Substitutions in a nanobody designed against bacterial Dps

The starting design was a nanobody that lay against a mostly helical face of Dps, the bacterial DNA starvation/stationary phase protection protein.

Target sequence: MKLRKTRHPLDKQSREKSVALLNDFLVLAIDLRLQVKQAHWNVRGPNFISLHELFDRLAGELEETIDELAERVTALGGRALGTANRIASKTDLDDLPKKATGGAELVALIADRYASVAECAGLAIERAQKVDDEVTADLFIKTAHGLDRALWFLEATLEVAPEPCGCEESCSVPSPESDGVAADMKSGA

Starting nanobody: DVQLQESGGGSVQAGGSLTLSCTASGLLSDEIITGWYRQAPGKERELIATILPGDIPFYKDSVQGRFIITRDNTGDNTKSTVTLQMNRLKPEDTAVYYCNTHDVRYRRETWGQGTRVTVSS

Predicted starting complex, target first:
Amino acid sequence: MKLRKTRHPLDKQSREKSVALLNDFLVLAIDLRLQVKQAHWNVRGPNFISLHELFDRLAGELEETIDELAERVTALGGRALGTANRIASKTDLDDLPKKATGGAELVALIADRYASVAECAGLAIERAQKVDDEVTADLFIKTAHGLDRALWFLEATLEVAPEPCGCEESCSVPSPESDGVAADMKSGA
Amino acid sequence: DVQLQESGGGSVQAGGSLTLSCTASGLLSDEIITGWYRQAPGKERELIATILPGDIPFYKDSVQGRFIITRDNTGDNTKSTVTLQMNRLKPEDTAVYYCNTHDVRYRRETWGQGTRVTVSS
Repeated sequence: MKLRKTRHPLDKQSREKSVALLNDFLVLAIDLRLQVKQAHWNVRGPNFISLHELFDRLAGELEETIDELAERVTALGGRALGTANRIASKTDLDDLPKKATGGAELVALIADRYASVAECAGLAIERAQKVDDEVTADLFIKTAHGLDRALWFLEATLEVAPEPCGCEESCSVPSPESDGVAADMKSGA
Repeated sequence: DVQLQESGGGSVQAGGSLTLSCTASGLLSDEIITGWYRQAPGKERELIATILPGDIPFYKDSVQGRFIITRDNTGDNTKSTVTLQMNRLKPEDTAVYYCNTHDVRYRRETWGQGTRVTVSS
């Protein structure tokens, strides 16, 4: 993608790489925000009022993060890319199941997606540092902090949710692999 | 350092009410998750209510609609009080109740010493 002329002190090659990084991450952040809003609209059951409010607040925080990342793209001379067609064609996030409405179920699904996006933010930090764009790396660090905080809030709500069936956790709460990866051994997640 | 002071326990007849308080003091941030746990004799400690930053409450099904968790947001950043109003108490609510705080900013967990609640039938 051709960059606009700018007085920005980073060289053109570094700015091109940072713009690509930022635009690729924007795909995930925008998709995540949409999924959190869908959870906000559809959540039912125990703790409905609180989950409705929590999801709305998390979506608002993602909107602020998205805006900061997109404006960094334009500060580097790029064009921010965030249309629905681009998100649909490029996202790596699994879609929410259409019938998911249970509070604990939705929290677990959203937490899994937050964990995935947080992992990508960690990689983006490293890649921004490799192109000597420490300001973009700092923005990804701030983003990762926000994602980790949101994940902690989501997991805290699961600690009061009904337990999955106790014998093998066969109720509908998804689990990562039990060991050998960044598996979450707490209930939900 | 953070210190937790719990109060408000005691004995009550079934159908009655009690209010537990948990006051944290010391170096506190504005982002604290506070939870109430309880442990009945011979049972594991269970989380029954939690309140997130922004005063968003969550409840276990067994206490939903009977218990109300709230945070006092008045004044002083050196002190934070969370209250658990327990209504329509049942004998199965008999337990030691523990306050727990997680300070999100300072990454500090603190437990209270426990407050006994006895509900007689």

All structures and binding effects described here were computed, and none was measured. Numbering runs sequentially along each chain, without an antibody scheme.

The binder's CDR2 loop covered the target from Asn47 to Arg57 and reached Phe153 and Thr157. CDR1 and CDR3 met the target's Trp152, the binder's Glu31 formed a salt bridge with the target's Arg149, and framework Leu47 rested on the target's Glu159 and Val160. Each mutant was made from, and compared with, the best design so far, called the incumbent. Substituted residues always belong to the binder.

The first mutant had tyrosine in place of Val104, which touched the target's Trp152, and leucine in place of Arg107, which had no steady partner, both in CDR3. According to the prediction, it bound about as well as the incumbent, which stayed. Tyr104 added packing on the target's Arg149 while the binder's Glu31 lost its own, perhaps an even exchange.

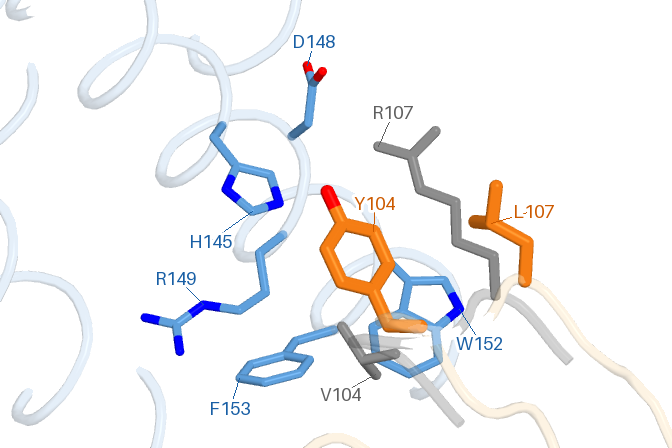
Tyrosine in place of Val104 and leucine in place of Arg107, with the target's Arg149, Trp152 and Phe153 (old side chains gray, new orange, target blue). The close-ups each come from a single predicted structure, whose polar contacts are dashed; a bond that most other predictions lack is treated as absent in the text.

Next came valine in place of CDR1's Ile33, which lay on the target's Trp152 and Phe153, and methionine in place of CDR2's Phe58, which lay on Asn47, Ser50, Leu51 and Thr157. The pair was predicted to weaken binding greatly. Methionine kept those partners and added the target's Leu54, but the shorter valine lost Trp152 and the pose shifted, possibly for want of that support.

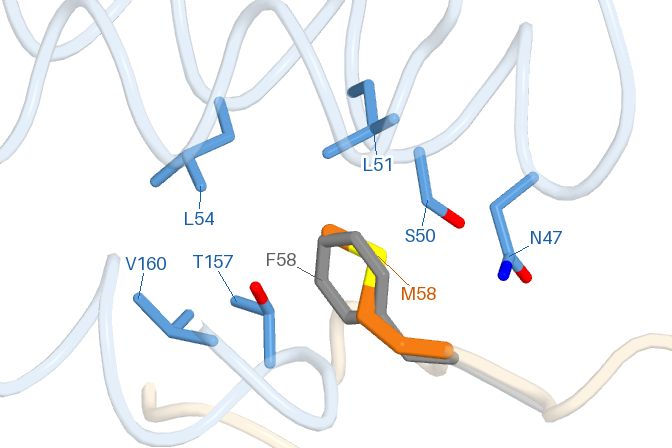
Methionine in place of Phe58, by the target's Asn47, Leu51 and Thr157.

Another mutant put lysine in place of Thr50, which grazed the target's Val160, and asparagine in place of Pro53, which rested on its Phe153. The modelled interface was much less stable, and no reliable pose emerged. Either polar newcomer may have suited these nonpolar neighbours poorly.

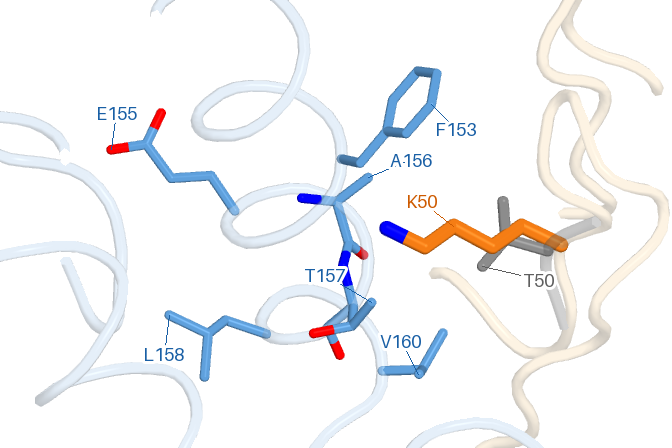
Lysine in place of Thr50, overlaid on the earlier pose near the target's Ala156 and Val160.

Arginine in place of Gly54, whose backbone hydrogen-bonded to the target's Arg57, was paired with tryptophan in place of Phe58, beside the target's Leu51 and Thr157. The computed verdict was sharply reduced binding. The binder could not be placed confidently, so repulsion between arginines and crowding by the tryptophan were only possible explanations.

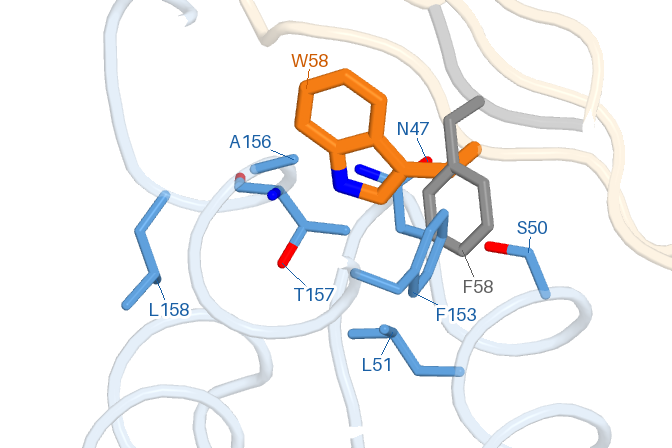
Tryptophan in place of Phe58, among the target's Asn47, Leu51 and Thr157.

The same sites then received tryptophan in place of Gly54 and isoleucine in place of Phe58. For this mutant, predicted binding was higher, and it became the incumbent. Trp54 spread across the target's Leu54, Arg57, Leu58, Glu61 and Phe153, while Ile58 touched Asn47, Thr157 and Val160. The broad indole ring probably buried surface that glycine had left uncovered, although isoleucine may also have contributed.

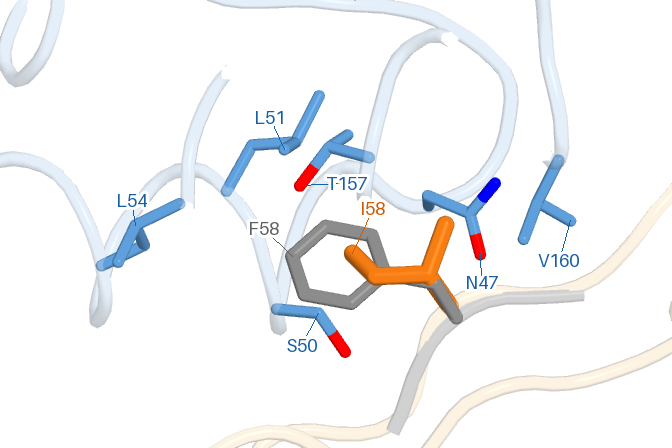
Isoleucine in place of Phe58, near the target's Asn47, Thr157 and Val160.

Glutamate was then tried in place of both Pro53, on the target's Phe153, and Pro57, whose backbone hydrogen-bonded to its Ser50. This binder was expected to stick far worse than the incumbent, and it found no dependable pose. Losing the prolines may have loosened CDR2, and a carboxylate is a poor partner for a phenyl ring.

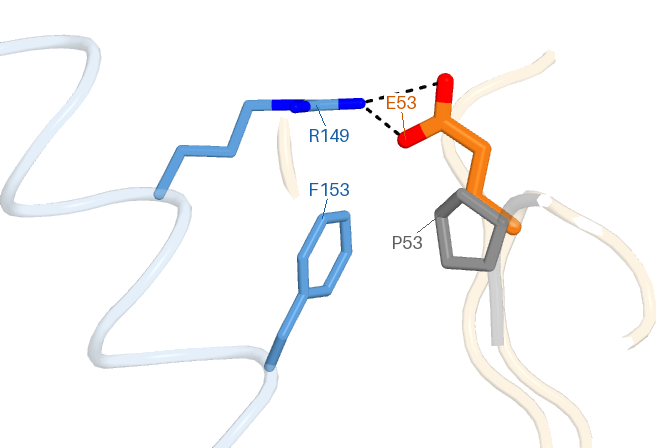
Glutamate in place of Pro53, near the target's Arg149 and Phe153.

Glycine in place of Trp54, which covered the patch around the target's Leu54 and Phe153, came with threonine in place of Pro57, next to its Ser50. According to the prediction, the mutant bound far worse. Threonine preserved the backbone hydrogen bond, but glycine only brushed the target's Arg57. The pose moved, bringing the binder's Glu46 near the like-charged Glu159 of the target. Lost ring packing was a likely cause.

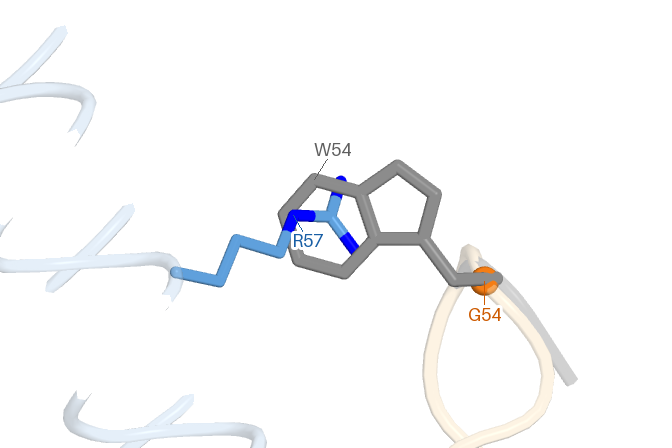
Glycine in place of Trp54, by the target's Arg57, with the old binder overlaid on the new pose.

Glutamate in place of Trp54, on that same patch, accompanied isoleucine in place of Val104, on the target's Trp152. In the computational screen, these weakened binding severely and left no trustworthy pose. Glutamate, which would sit near the target's leucines and Glu61, seemed the likelier cause.

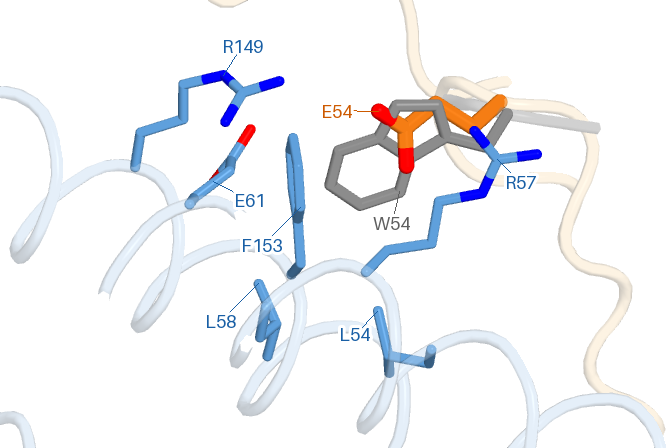
Glutamate in place of Trp54, overlaid on the earlier pose by the target's Leu54, Arg57 and Glu61.

Glycine in place of Trp54 was also combined with tyrosine in place of Arg105, a CDR3 residue without a steady partner. The predicted interface was far less stable, with no convincing placement. This again suggested that the ring anchored CDR2.

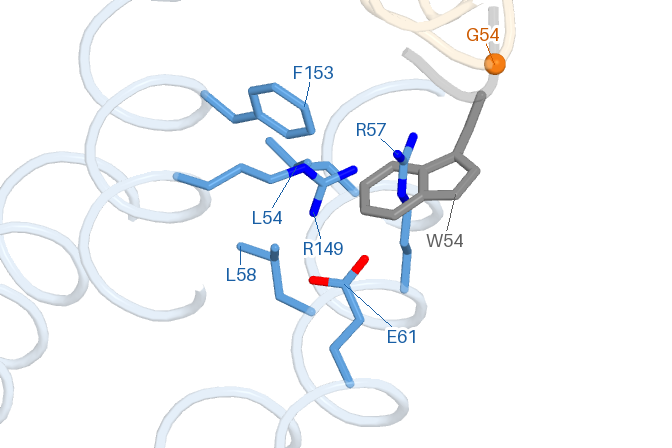
Glycine in place of Trp54, with the target's Leu54, Arg57 and Phe153.

Valine in place of Leu52, which touched the target's Leu54, was tested with phenylalanine in place of Tyr59, whose backbone bonded to the target's Asn47. The modelled verdict was greatly reduced binding. The hydrogen bond survived, as it needed no hydroxyl, but valine lost Leu54 and only skimmed the target's Ala156. It was perhaps too short.

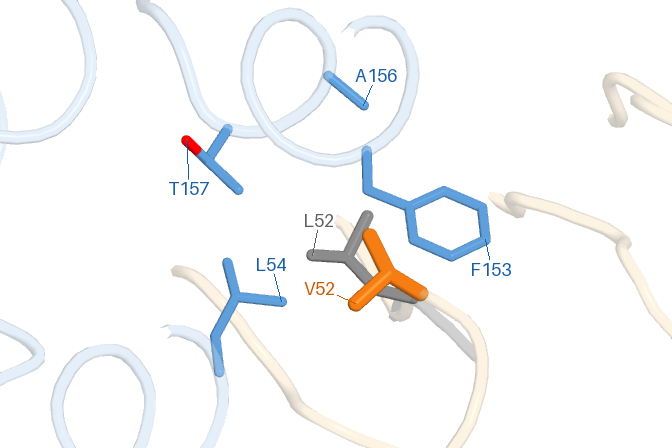
Valine in place of Leu52, near the target's Leu54 and Ala156.

Leucine in place of Pro57, beside the target's Ser50, came with arginine in place of CDR3's His102, on its Trp152. For this pair, predicted binding was lower. The Ser50 bond held, and arginine touched both Trp152 and Ala156. However, the binder's Trp54 lost the target's Leu54, Leu58 and Glu61, which may have outweighed the gains.

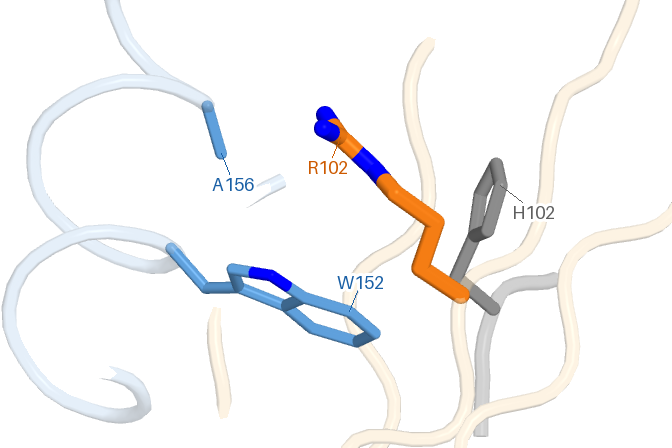
Arginine in place of His102, against the target's Trp152 and Ala156.

The next mutant had aspartate in place of CDR1's Thr34, which had no steady partner, and leucine in place of Val104, on the target's Trp152. It was predicted to stick better than the incumbent and replaced it. Leucine reached the target's Phe153 as well as Trp152, plausibly extending the nonpolar packing. Aspartate made no lasting contact, though an indirect effect remained possible.

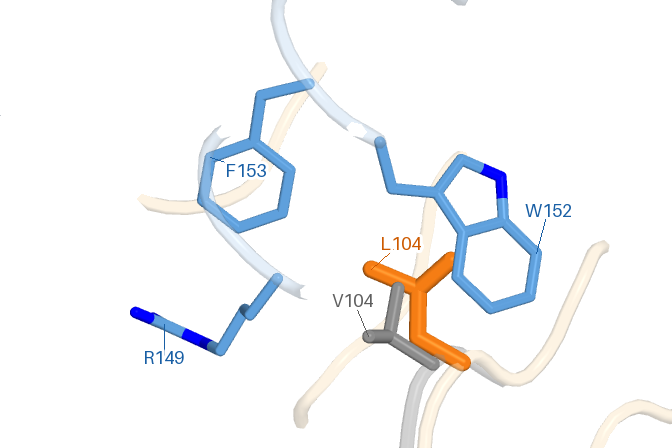
Leucine in place of Val104, by the target's Trp152 and Phe153.

Valine in place of Ile33, now lightly touching the target's Trp152, Phe153 and Ala156, was joined by glycine in place of Ile58, on its Thr157 and Val160. According to the prediction, this mutant bound much worse. Valine lost steady contact, glycine merely grazed the target's Asn47 and Val160, and the binder's Trp54 lost some packing. Trimming both side chains probably left gaps.

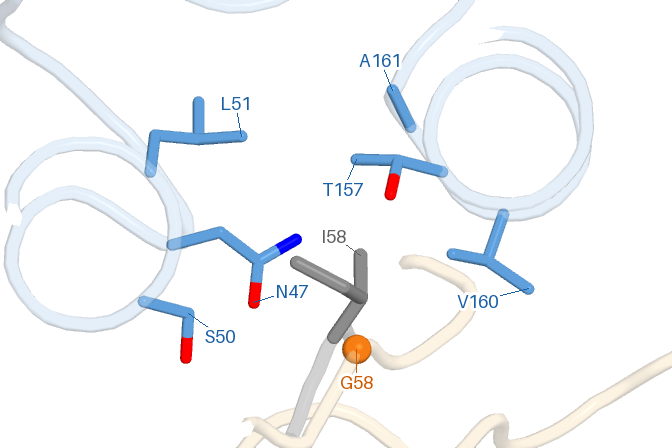
Glycine in place of Ile58, near the target's Asn47, Thr157 and Val160.

Tyrosine in place of Ile56, which lay on the target's Ser50, Glu53 and Leu54, came with arginine in place of Pro57, bonded to Ser50. The substitutions were predicted to weaken binding heavily. Those contacts persisted, and tyrosine added a hydrogen bond to the target's Arg57, but the pose shifted and Trp54 lost the target's Leu58 and Glu61. The new bond apparently could not repay that loss.

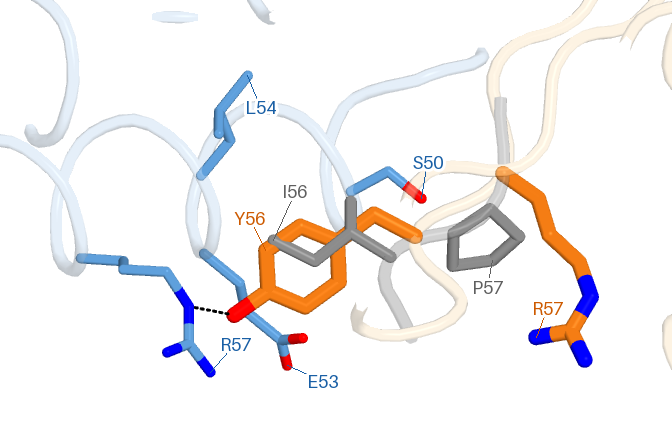
Tyrosine in place of Ile56 and arginine in place of Pro57, along the target's Ser50, Glu53, Leu54 and Arg57.

Phenylalanine in place of Leu52, on the target's Leu54, was paired with asparagine in place of Arg107, which by now touched its Trp152. The computed interface was much less stable. The binder shifted, phenylalanine settled on the target's Ala156 instead, and asparagine lost Trp152. Either change could have disturbed the fit.

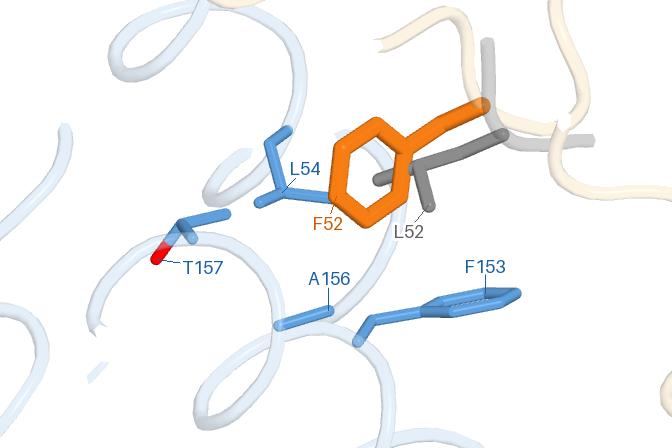
Phenylalanine in place of Leu52, with the target's Leu54, Phe153 and Ala156.

Tyrosine in place of Arg105 then came with proline in place of Glu109, both at CDR3 sites lacking steady contacts. The predicted verdict was improved binding, making this the incumbent. Tyrosine only brushed the target's His145 and proline had no steady partner, so direct contacts explained little. The loop may have settled differently, since the binder's His102 gained a hydrogen bond to the target's Trp152. Ile33 and Leu52 also gained packing, while Leu104 lost the target's Phe153.

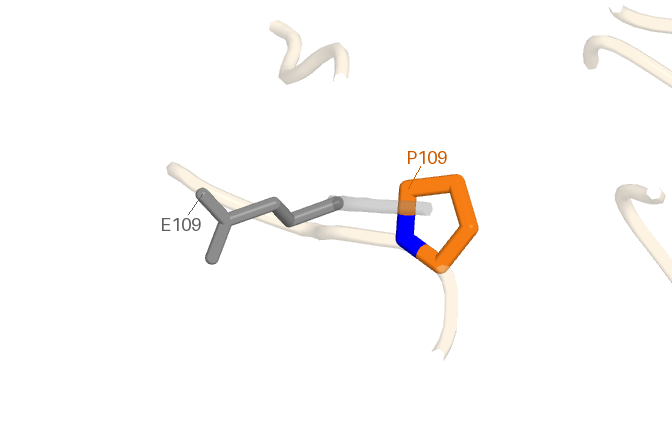
Proline in place of Glu109, with no target residue near enough to draw.

Phenylalanine in place of Leu52, now on the target's Leu54 and Phe153, was combined with lysine in place of Tyr106, on its Trp152. For this mutant, expected binding was far lower. Phenylalanine kept both partners, but lysine did not hold Trp152, and the binder's Ile33 lost the target's Ala156. The missing aromatic contact may have mattered, though phenylalanine's share was not isolated.

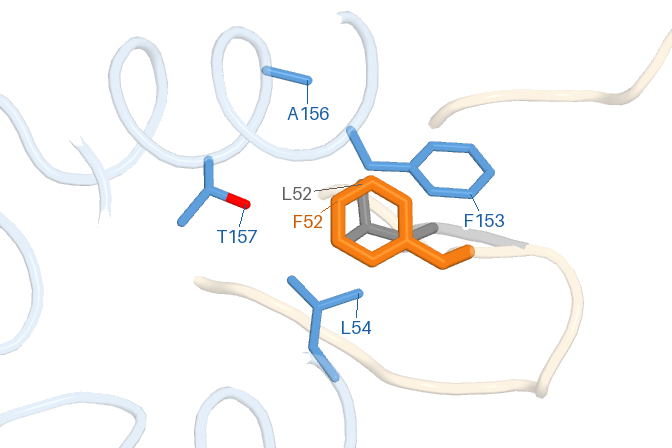
Phenylalanine in place of Leu52, by the target's Leu54 and Phe153.

The best design overall therefore carried Asp34, Trp54, Ile58, Leu104, Tyr105 and Pro109. It was predicted to bind far better than the start, with a confidently modelled interface.

Final nanobody: DVQLQESGGGSVQAGGSLTLSCTASGLLSDEIIDGWYRQAPGKERELIATILPWDIPIYKDSVQGRFIITRDNTGDNTKSTVTLQMNRLKPEDTAVYYCNTHDLYYRRPTWGQGTRVTVSS

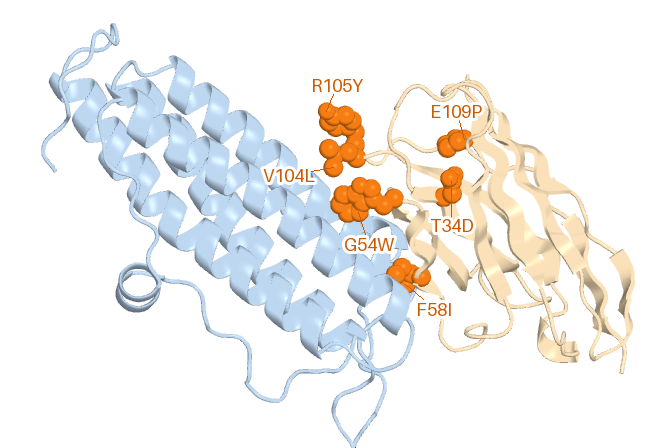
The final complex, with the target pale blue, the binder pale orange and side chains differing from the start as orange spheres.

The predictions favored nonpolar coverage of neighbouring patches on Dps. The target's Leu54, Arg57, Leu58, Glu61 and Phe153 suited a broad aromatic ring at binder position 54, flanked by Leu52, Pro53 and Ile56. The target's Trp152 suited a surround of aliphatic and ring side chains from Ile33, His102, Leu104 and Tyr106, while its Thr157 and Val160 took the branched Ile58. The favored designs also kept Glu31's salt bridge to the target's Arg149 and the backbone hydrogen bonds from Pro57 and Tyr59 to its Ser50 and Asn47.

Because substitutions came in pairs, the cautions are inferences. The predictions argued against adding charge to CDR2, replacing its prolines, shortening Ile33, resizing Leu52, stripping the side chain from position 58, or gaining contacts at the expense of Trp54's packing.